User: The target is a bacterial addiction module antidote protein of the HigA family: MNMHNPPHPGEFITEIYLEPNGISGRELAEKLGVAPSTLSRVLKGTSRVSPEMALRLSVALGRSPESWLAMQDAYDLWVARQHVDLLQVRKLAFA

The starting design is a 91-residue minibinder: MRERLREKVQELAELIERPGASREEIRRVFYEIADIAAELPAEDLDSLRVMISSELREAVRGNRPLRAAVNSLIFNLGDAEKVKRKFDELV

Predicted complex (target, then binder):
């Protein structure tokens, strides 16, 4: 699906899970079993969600690991669409 | 139903961004979104949470009460009574 302006998973986690429930990033990092700095990079949007992180997020917050990865992919694709030039890319013909 | 939900979410985004839209206009569309989502299968809700975030988060960024209500809608998606109660409390 070609989603308009999707959130980075880090923003989604912060706004939907952490802020409304008064949960800190440090507390989430403890539940995930990761270093606070590792989680901080994901929450800030400077690191993508890895498959390992997706599995951990699925246990801690719910959603399938695949849906966490899909959210990251949607964000990455949206960012790429803002600057990738497709004008010269042509469809391949198949017989 | 999914398409109807998407259309209502886009309508809400436009209302929030329009100068002079009343609280009651926003509440009406917000309530419709809550009701539509309550009729959808549980397996659809996770992808819909992301879609709603995508459509609304920029529109509400400068409006703290609406941002809180929209985040509650997303977190509690599918529970129309809770979502509506949170809107009334927050906005």
């Amino acid at each position: 699906m070609n989603m308009h302006n999707p959130p980075h998973p880090g923003e989604f986690i912060t706004e939907i899970y952490l802020e409304p429930n008064g949960i800190s990033g440090r507390e989430l990092a403890e539940k995930l079993g990761v270093a606070p700095s590792t989680l901080s990079r994901v929450l800030k949007g400077t690191s993508r969600v890895s498959p390992e992180m997706a599995l951990r997020l699925s246990v801690a917050l719910g959603r399938s690991p695949e849906s966490w990865l899909a959210m990251q992919d949607a964000y990455d694709l949206w960012v790429a669409r803002q600057h990738v030039d497709l004008l010269q890319v042509r469809k391949l013909a198949f017989a | 139903m999914r398409e109807r939900l998407r259309e209502k979410v886009q309508e809400l985004a436009e209302l929030i961004e329009r100068p002079g839209a009343s609280r009651e206009e926003i509440r009406r569309v917000f309530y419709e979104i809550a009701d539509i989502a309550a009729e959808l299968p549980a397996e659809d809700l996770d992808s819909l949470r992301v879609m709603i975030s995508s459509e609304l988060r920029e529109a509400v960024r400068g409006n703290r009460p609406l941002r809180a209500a929209v985040n509650s809608l997303i977190f509690n998606l599918g529970d129309a009574e809770k979502v509506k109660r949170k809107f009334d409390e927050l906005v």

How does it sit on the target?

Reply: The structures and binding changes here are all computed, not measured, and may be mistaken. The binder uses helices 3 and 4. Its Val50, Ser53, Ile74 and Phe75 cover a largely nonpolar patch formed by target Met3, Pro7, Phe12, Ile16, Tyr17 and Met71. Around it, binder Arg57 and Arg61 pair with target Glu11, binder Arg67 with target Glu15 and Glu19, and binder Asp46 with target Arg63.

User: What happens in the first trial, with the binder mutation Arg57 to His?

Reply: Besides its salt bridge to target Glu11, Arg57 lies against target Asn5 and Pro7 and hydrogen-bonds to the Asn5 backbone. Computed binding goes down sharply, and no reliable bound arrangement emerges. Histidine, shorter and mostly neutral, probably cannot replace those interactions.

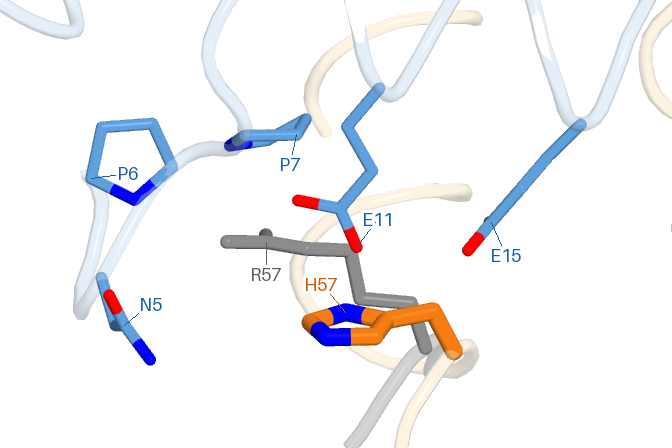
Arg57 to His near target Asn5, Pro7 and Glu11, with the old side chain gray, the new one orange and target residues blue. In every panel, a dashed line is a polar contact in that particular model; the description keeps to bonds found in a majority of the models.

User: What about Ala13 to Leu, Val50 to Ile and Phe75 to Arg together?

Reply: Ala13, in helix 1, has no lasting target contact. Val50 touches target Met3, Phe12 and Met71, and Phe75 touches target Ile16 and Tyr17. Computed binding goes down, and the binder's placement becomes uncertain. A charge on the nonpolar patch may be responsible, though the mutations are not separated.

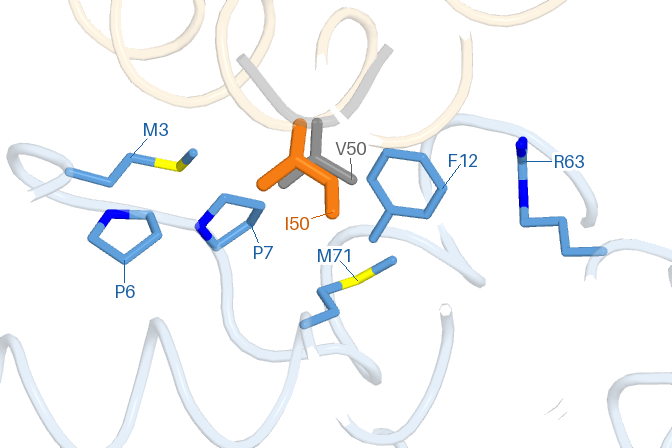
Val50 to Ile near target Met3, Phe12 and Met71.

User: And Arg57 to Tyr?

Reply: This again replaces the arginine spanning target Asn5, Pro7 and Glu11. Computed binding goes far down, with no dependable pose. Neither ring substitutes for arginine, suggesting that flexible reach and positive charge matter here.

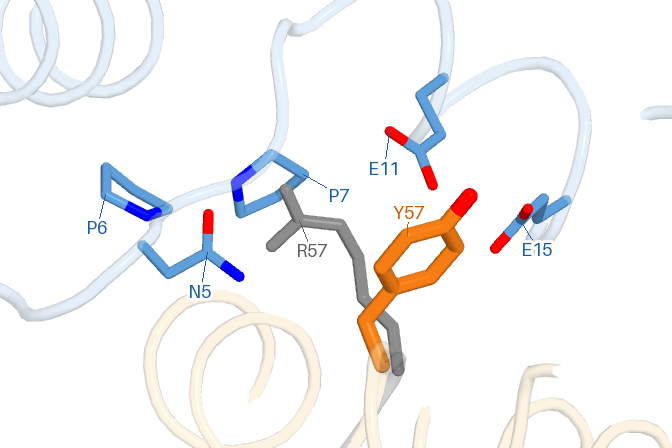
Arg57 to Tyr, overlaid on the earlier pose, near target Asn5, Pro7 and Glu11.

User: What does Met51 to Phe do?

Reply: Met51, in helix 3, only grazes target Met3. Computed binding goes up, making this the best design so far. Phenylalanine also just grazes that methionine, and binder Arg57 loses its close packing against target Glu11, so the contacts do not explain the gain.

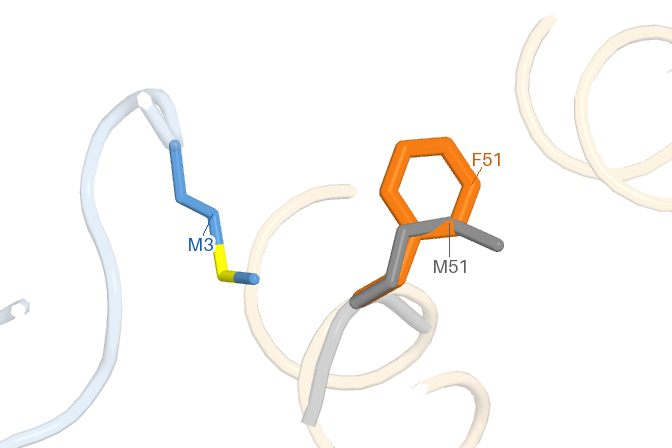
Met51 to Phe beside target Met3.

User: With Phe51 carried forward, how does Ser54 to Gln fare?

Reply: Ser54, in helix 3, rests against target Met3. The mutation sends computed binding down. The binder sits differently, with Gln54 brushing target Asn2 and His4. The longer side chain may not fit the original arrangement.

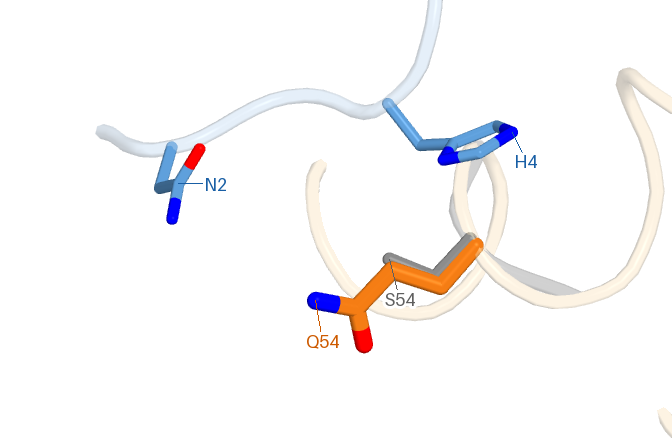
Ser54 to Gln near target Asn2 and His4, with the old binder overlaid on the new pose.

User: And Ser54 to Ala?

Reply: The same contact with target Met3 is involved. Computed binding goes down a long way. The pose changes again, leaving Ala54 in faint contact with target His4. Since larger and smaller replacements both lose, serine's combination of compactness and a hydroxyl may be what suits this spot.

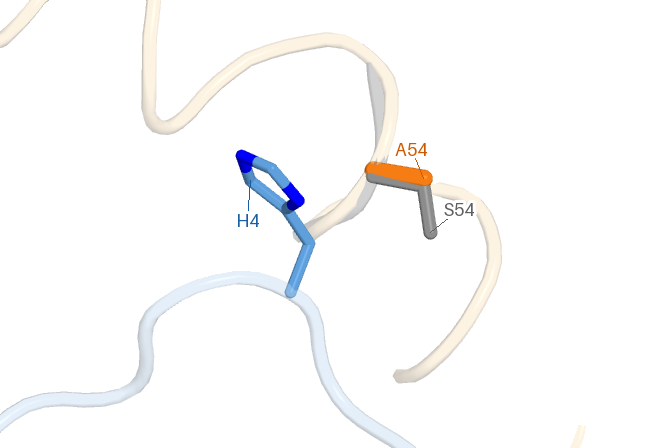
Ser54 to Ala near target His4, with the old binder overlaid on the new pose.

User: What comes of Ile74 to Tyr?

Reply: Ile74, in helix 4, nestles against target Phe12 and Ile16. Computed binding goes down steeply, and the binder cannot be placed with confidence. A bulky ring with a polar tip probably fits this nonpolar site poorly.

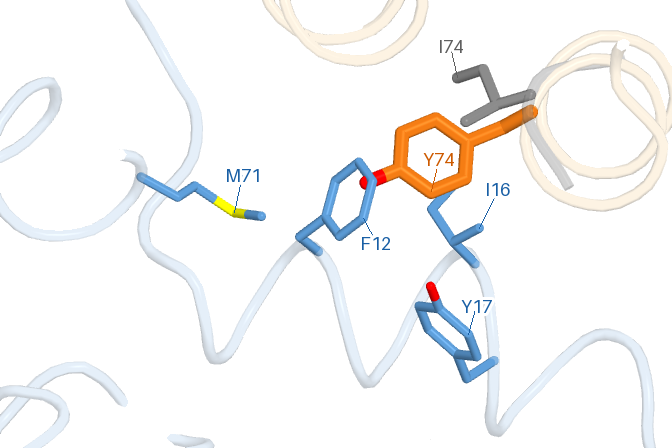
Ile74 to Tyr, overlaid on the earlier pose, near target Phe12, Ile16 and Tyr17.

User: How about Arg49 to Gln?

Reply: Arg49, in helix 3, makes only glancing contact with target Phe12 and Arg63. Here computed binding goes up, and Gln49 joins Phe51 in the best design so far. The glutamine hydrogen-bonds to target Arg63, so the gain plausibly comes from exchanging repulsion between positive charges for a compatible polar contact.

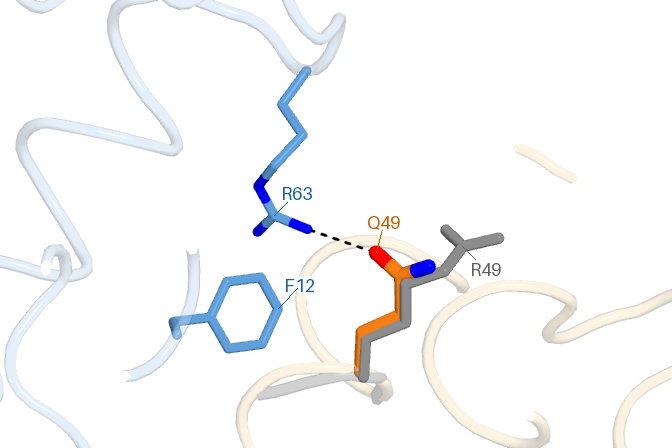
Arg49 to Gln near target Phe12 and Arg63.

User: What does Leu45 to Ala do to that design?

Reply: Leu45 is in helix 3 but has no persistent target contact. Computed binding stays about level, and the mutation is not kept. Ala45 makes no steady contact either. Binder Asp46 gains a hydrogen bond to target Ser67, while binder Val50 and Asn71 lose packing against target Phe12 and Glu15, respectively. These shifts may cancel out.

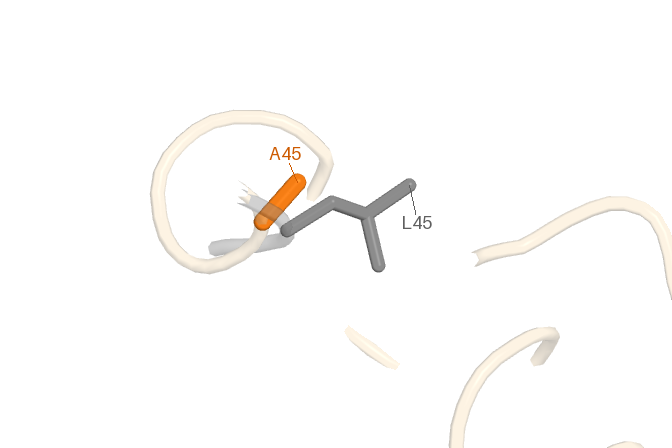
Leu45 to Ala, with no target residue near enough to be drawn.

User: And Phe75 to His?

Reply: Phe75, in helix 4, covers target Ile16 and Tyr17. With histidine, computed binding goes down. The new ring touches both residues, but binder Val50 slips off target Phe12 and binder Asn71 stops packing against target Glu15. A smaller, more polar ring is probably a poorer match for this surface.

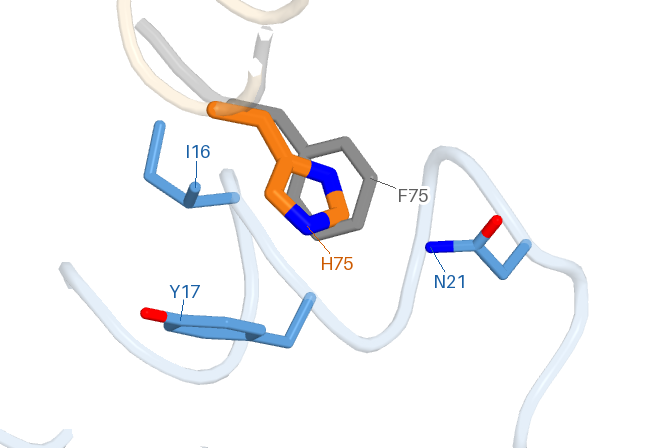
Phe75 to His near target Ile16, Tyr17 and Asn21.

User: What is the effect of Asp46 to Asn?

Reply: Asp46, in helix 3, lies against target Arg63 and hydrogen-bonds to it through the binder backbone. Computed binding goes down heavily. The binder adopts another pose, where Asn46 just reaches target Met1. The side chains are similar in size, which points to a role for negative charge near the target's arginine.

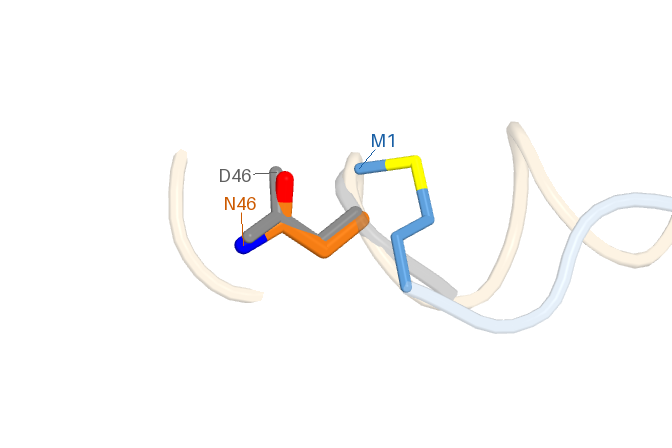
Asp46 to Asn near target Met1, with the old binder overlaid on the new pose.

User: What about Arg67 to Ile?

Reply: Arg67, in helix 4, forms salt bridges with target Glu15 and Glu19. Computed binding goes far down. Ile67 finds no stable partner, and binder Val50, Ser54 and Arg61 lose their respective contacts with target Phe12, Met3 and Glu11. The charge pairing seems to steady the wider interface.

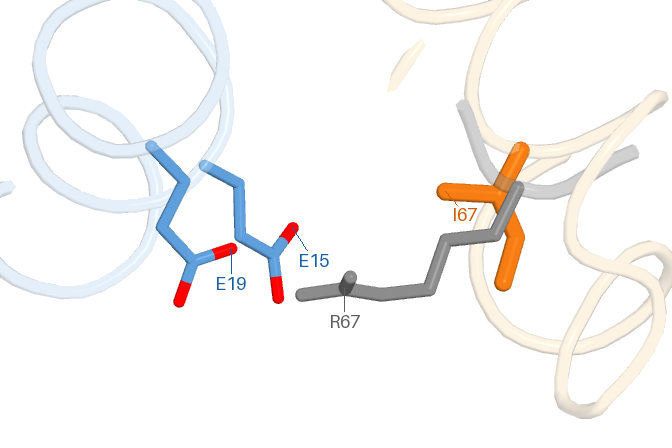
Arg67 to Ile near target Glu15 and Glu19.

User: How does Phe51 to Lys turn out?

Reply: Phe51 only skims target Met3. Lysine takes computed binding down. It skims the same residue, while binder Ser53 loses contact with target Pro7. Phenylalanine outperforms both methionine and lysine, perhaps by supporting helix 3, but its direct contacts offer no explanation.

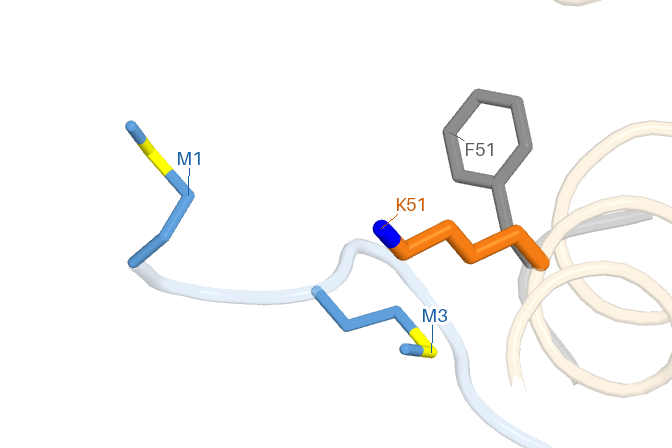
Phe51 to Lys near target Met1 and Met3.

User: And Arg6 to Ile, Phe51 to Ile and Arg67 to Met in one trial?

Reply: Arg6, in helix 1, has no regular target partner, Phe51 brushes target Met3, and Arg67 pairs with target Glu15 and Glu19. Computed binding goes down. Ile51 now rests against target Met3, but neither Ile6 nor Met67 engages the target, and binder Asn71 loses packing against target Glu15. The missing salt bridges are a likely cause, though this trial does not isolate them.

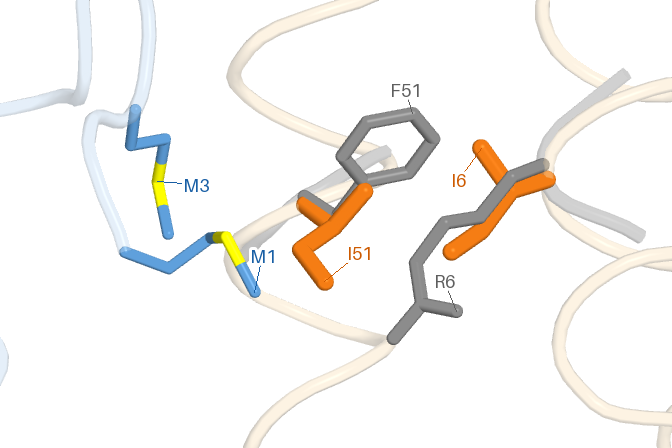
Phe51 to Ile and Arg6 to Ile, shown with target Met1 and Met3.

User: What about combining Asp46 to Asn, Phe51 to Lys and Arg57 to Glu?

Reply: Asp46 meets target Arg63, Phe51 grazes target Met3, and Arg57 bonds to target Glu11 and the backbone of target Asn5 and Pro6. Computed binding goes down greatly, leaving no trustworthy pose. The first two mutations are each unfavorable alone, and Glu57 would probably repel target Glu11 as well.

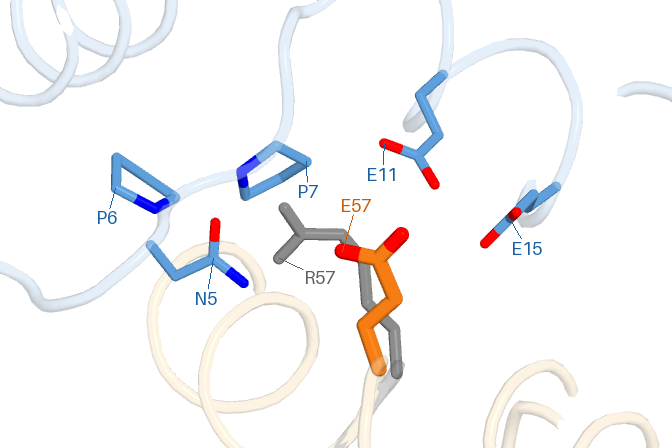
Arg57 to Glu, overlaid on the earlier pose, near target Asn5, Pro6 and Glu11.

User: How do Leu45 to Pro, Val50 to Ile and Ser53 to Phe fare?

Reply: All lie in helix 3. Leu45 lacks a steady contact, Val50 touches target Met3, Pro7, Phe12 and Met71, and Ser53 touches target Pro7 and Phe12. Together the mutations bring computed binding down.

Phe53 keeps serine's contacts and extends to target Glu11, Glu15 and Ile16, but Ile50 loses target Phe12. Among other shifts, binder Asp46 gains a hydrogen bond to target Ser67, while binder Arg57 loses its bond to target Pro6. Pro45, still without a target partner, may disturb the helix, or Ile50 may crowd its site; the effects cannot be separated.

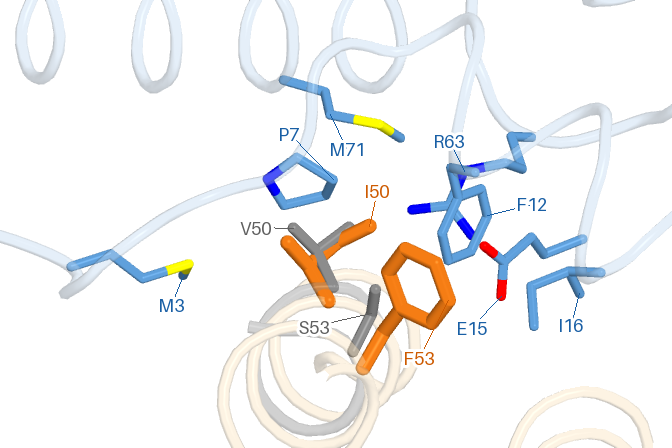
Val50 to Ile and Ser53 to Phe near target Met3, Pro7, Phe12 and Ile16.

User: And Ile52 to Met, Ser53 to His and Ser72 to Ala?

Reply: Ile52 in helix 3 and Ser72 in helix 4 have no lasting target contacts, while Ser53 sits against target Pro7 and Phe12. Computed binding goes up, and all three mutations enter the best design so far.

His53 keeps those contacts, adds target Glu11, Glu15 and Ile16, and hydrogen-bonds to Glu15. Met52 and Ala72 do not engage the target. Other contacts shift too: binder Phe75 gains target Asn21, and binder Ile74 loses target Phe12. Histidine may help by filling space while offering a hydrogen bond that phenylalanine cannot, but its companions could also contribute.

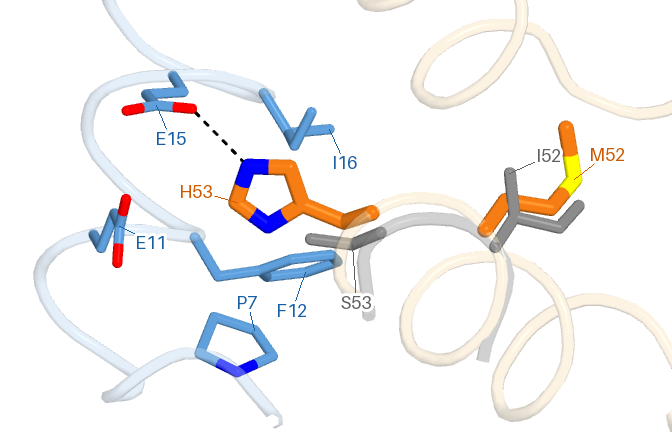
Ser53 to His and Ile52 to Met, shown with target Pro7, Phe12, Glu15 and Ile16.

User: From there, what do His53 to Arg, Glu58 to Gln and Asn71 to Asp do?

Reply: His53 makes the contacts just described, and Glu58, in helix 3, lightly brushes target Asn5. Asn71, in helix 4, touches target Ile16 and hydrogen-bonds to the backbone of target Glu15. Computed binding goes down sharply, with no clear placement. Aspartate lacks asparagine's side-chain hydrogen-bond donor and brings negative charge toward an acidic helix, which may explain part of the loss. Arg53 may also fit poorly.

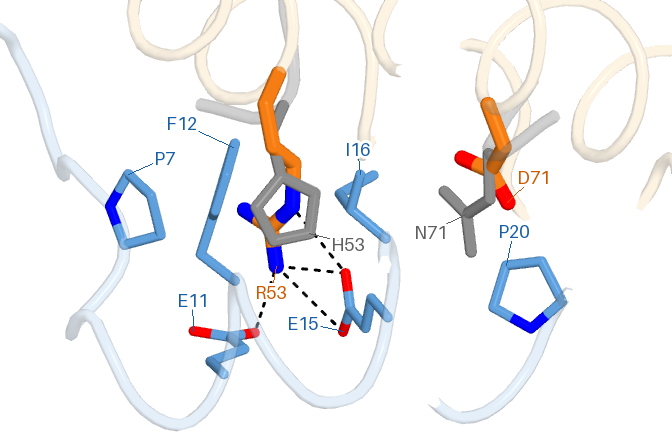
His53 to Arg and Asn71 to Asp near target Glu11, Phe12, Glu15 and Ile16.

User: What about Arg67 to Tyr, Asn71 to Tyr and Phe75 to His?

Reply: Along helix 4, Arg67 pairs with target Glu15 and Glu19, Asn71 bonds to the target's Glu15 backbone, and Phe75 covers target Ile16, Tyr17 and Asn21. Computed binding goes far down, and no convincing complex is predicted. This fits the earlier losses at binder positions 67 and 75, though the share due to Tyr71 is unknown.

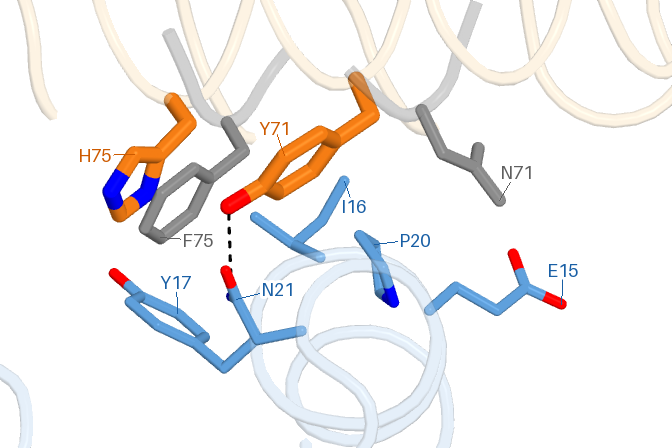
Asn71 to Tyr and Phe75 to His near target Glu15, Ile16, Tyr17 and Asn21.

User: Which design comes out best overall?

Reply: The one carrying Arg49 to Gln, Met51 to Phe, Ile52 to Met, Ser53 to His and Ser72 to Ala. Its computed binding is far above that of the start, and its interface is predicted with confidence.

Its sequence is: MRERLREKVQELAELIERPGASREEIRRVFYEIADIAAELPAEDLDSLQVFMHSELREAVRGNRPLRAAVNALIFNLGDAEKVKRKFDELV

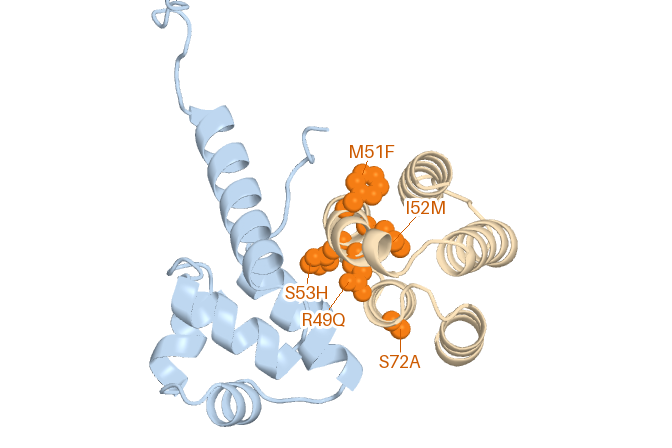
The whole final complex, with the target pale blue, the binder pale orange and side chains that differ from the start as orange spheres.

User: So what does this target want from a binder?

Reply: The predictions favor a nonpolar center with well-matched polar edges. Binder Val50, Ile74 and Phe75 cover the patch around target Met3, Phe12, Ile16 and Tyr17. Arginines at binder positions 57 and 67 meet the target's glutamates, while binder Asp46 and a neutral Gln49 suit target Arg63. Binder Asn71 bonds to the target backbone, and a compact Ser54 fits against target Met3.

Phenylalanine is favored at binder position 51 for reasons the contacts leave unclear. Binder His53 offers both packing and a hydrogen bond to target Glu15, although its predicted benefit appears only alongside binder Met52 and Ala72.

On the binder, the predictions argue against removing the charges at 46, 57 or 67, putting tyrosine at 74, making 75 more polar, or exchanging Ser54 for alanine or glutamine.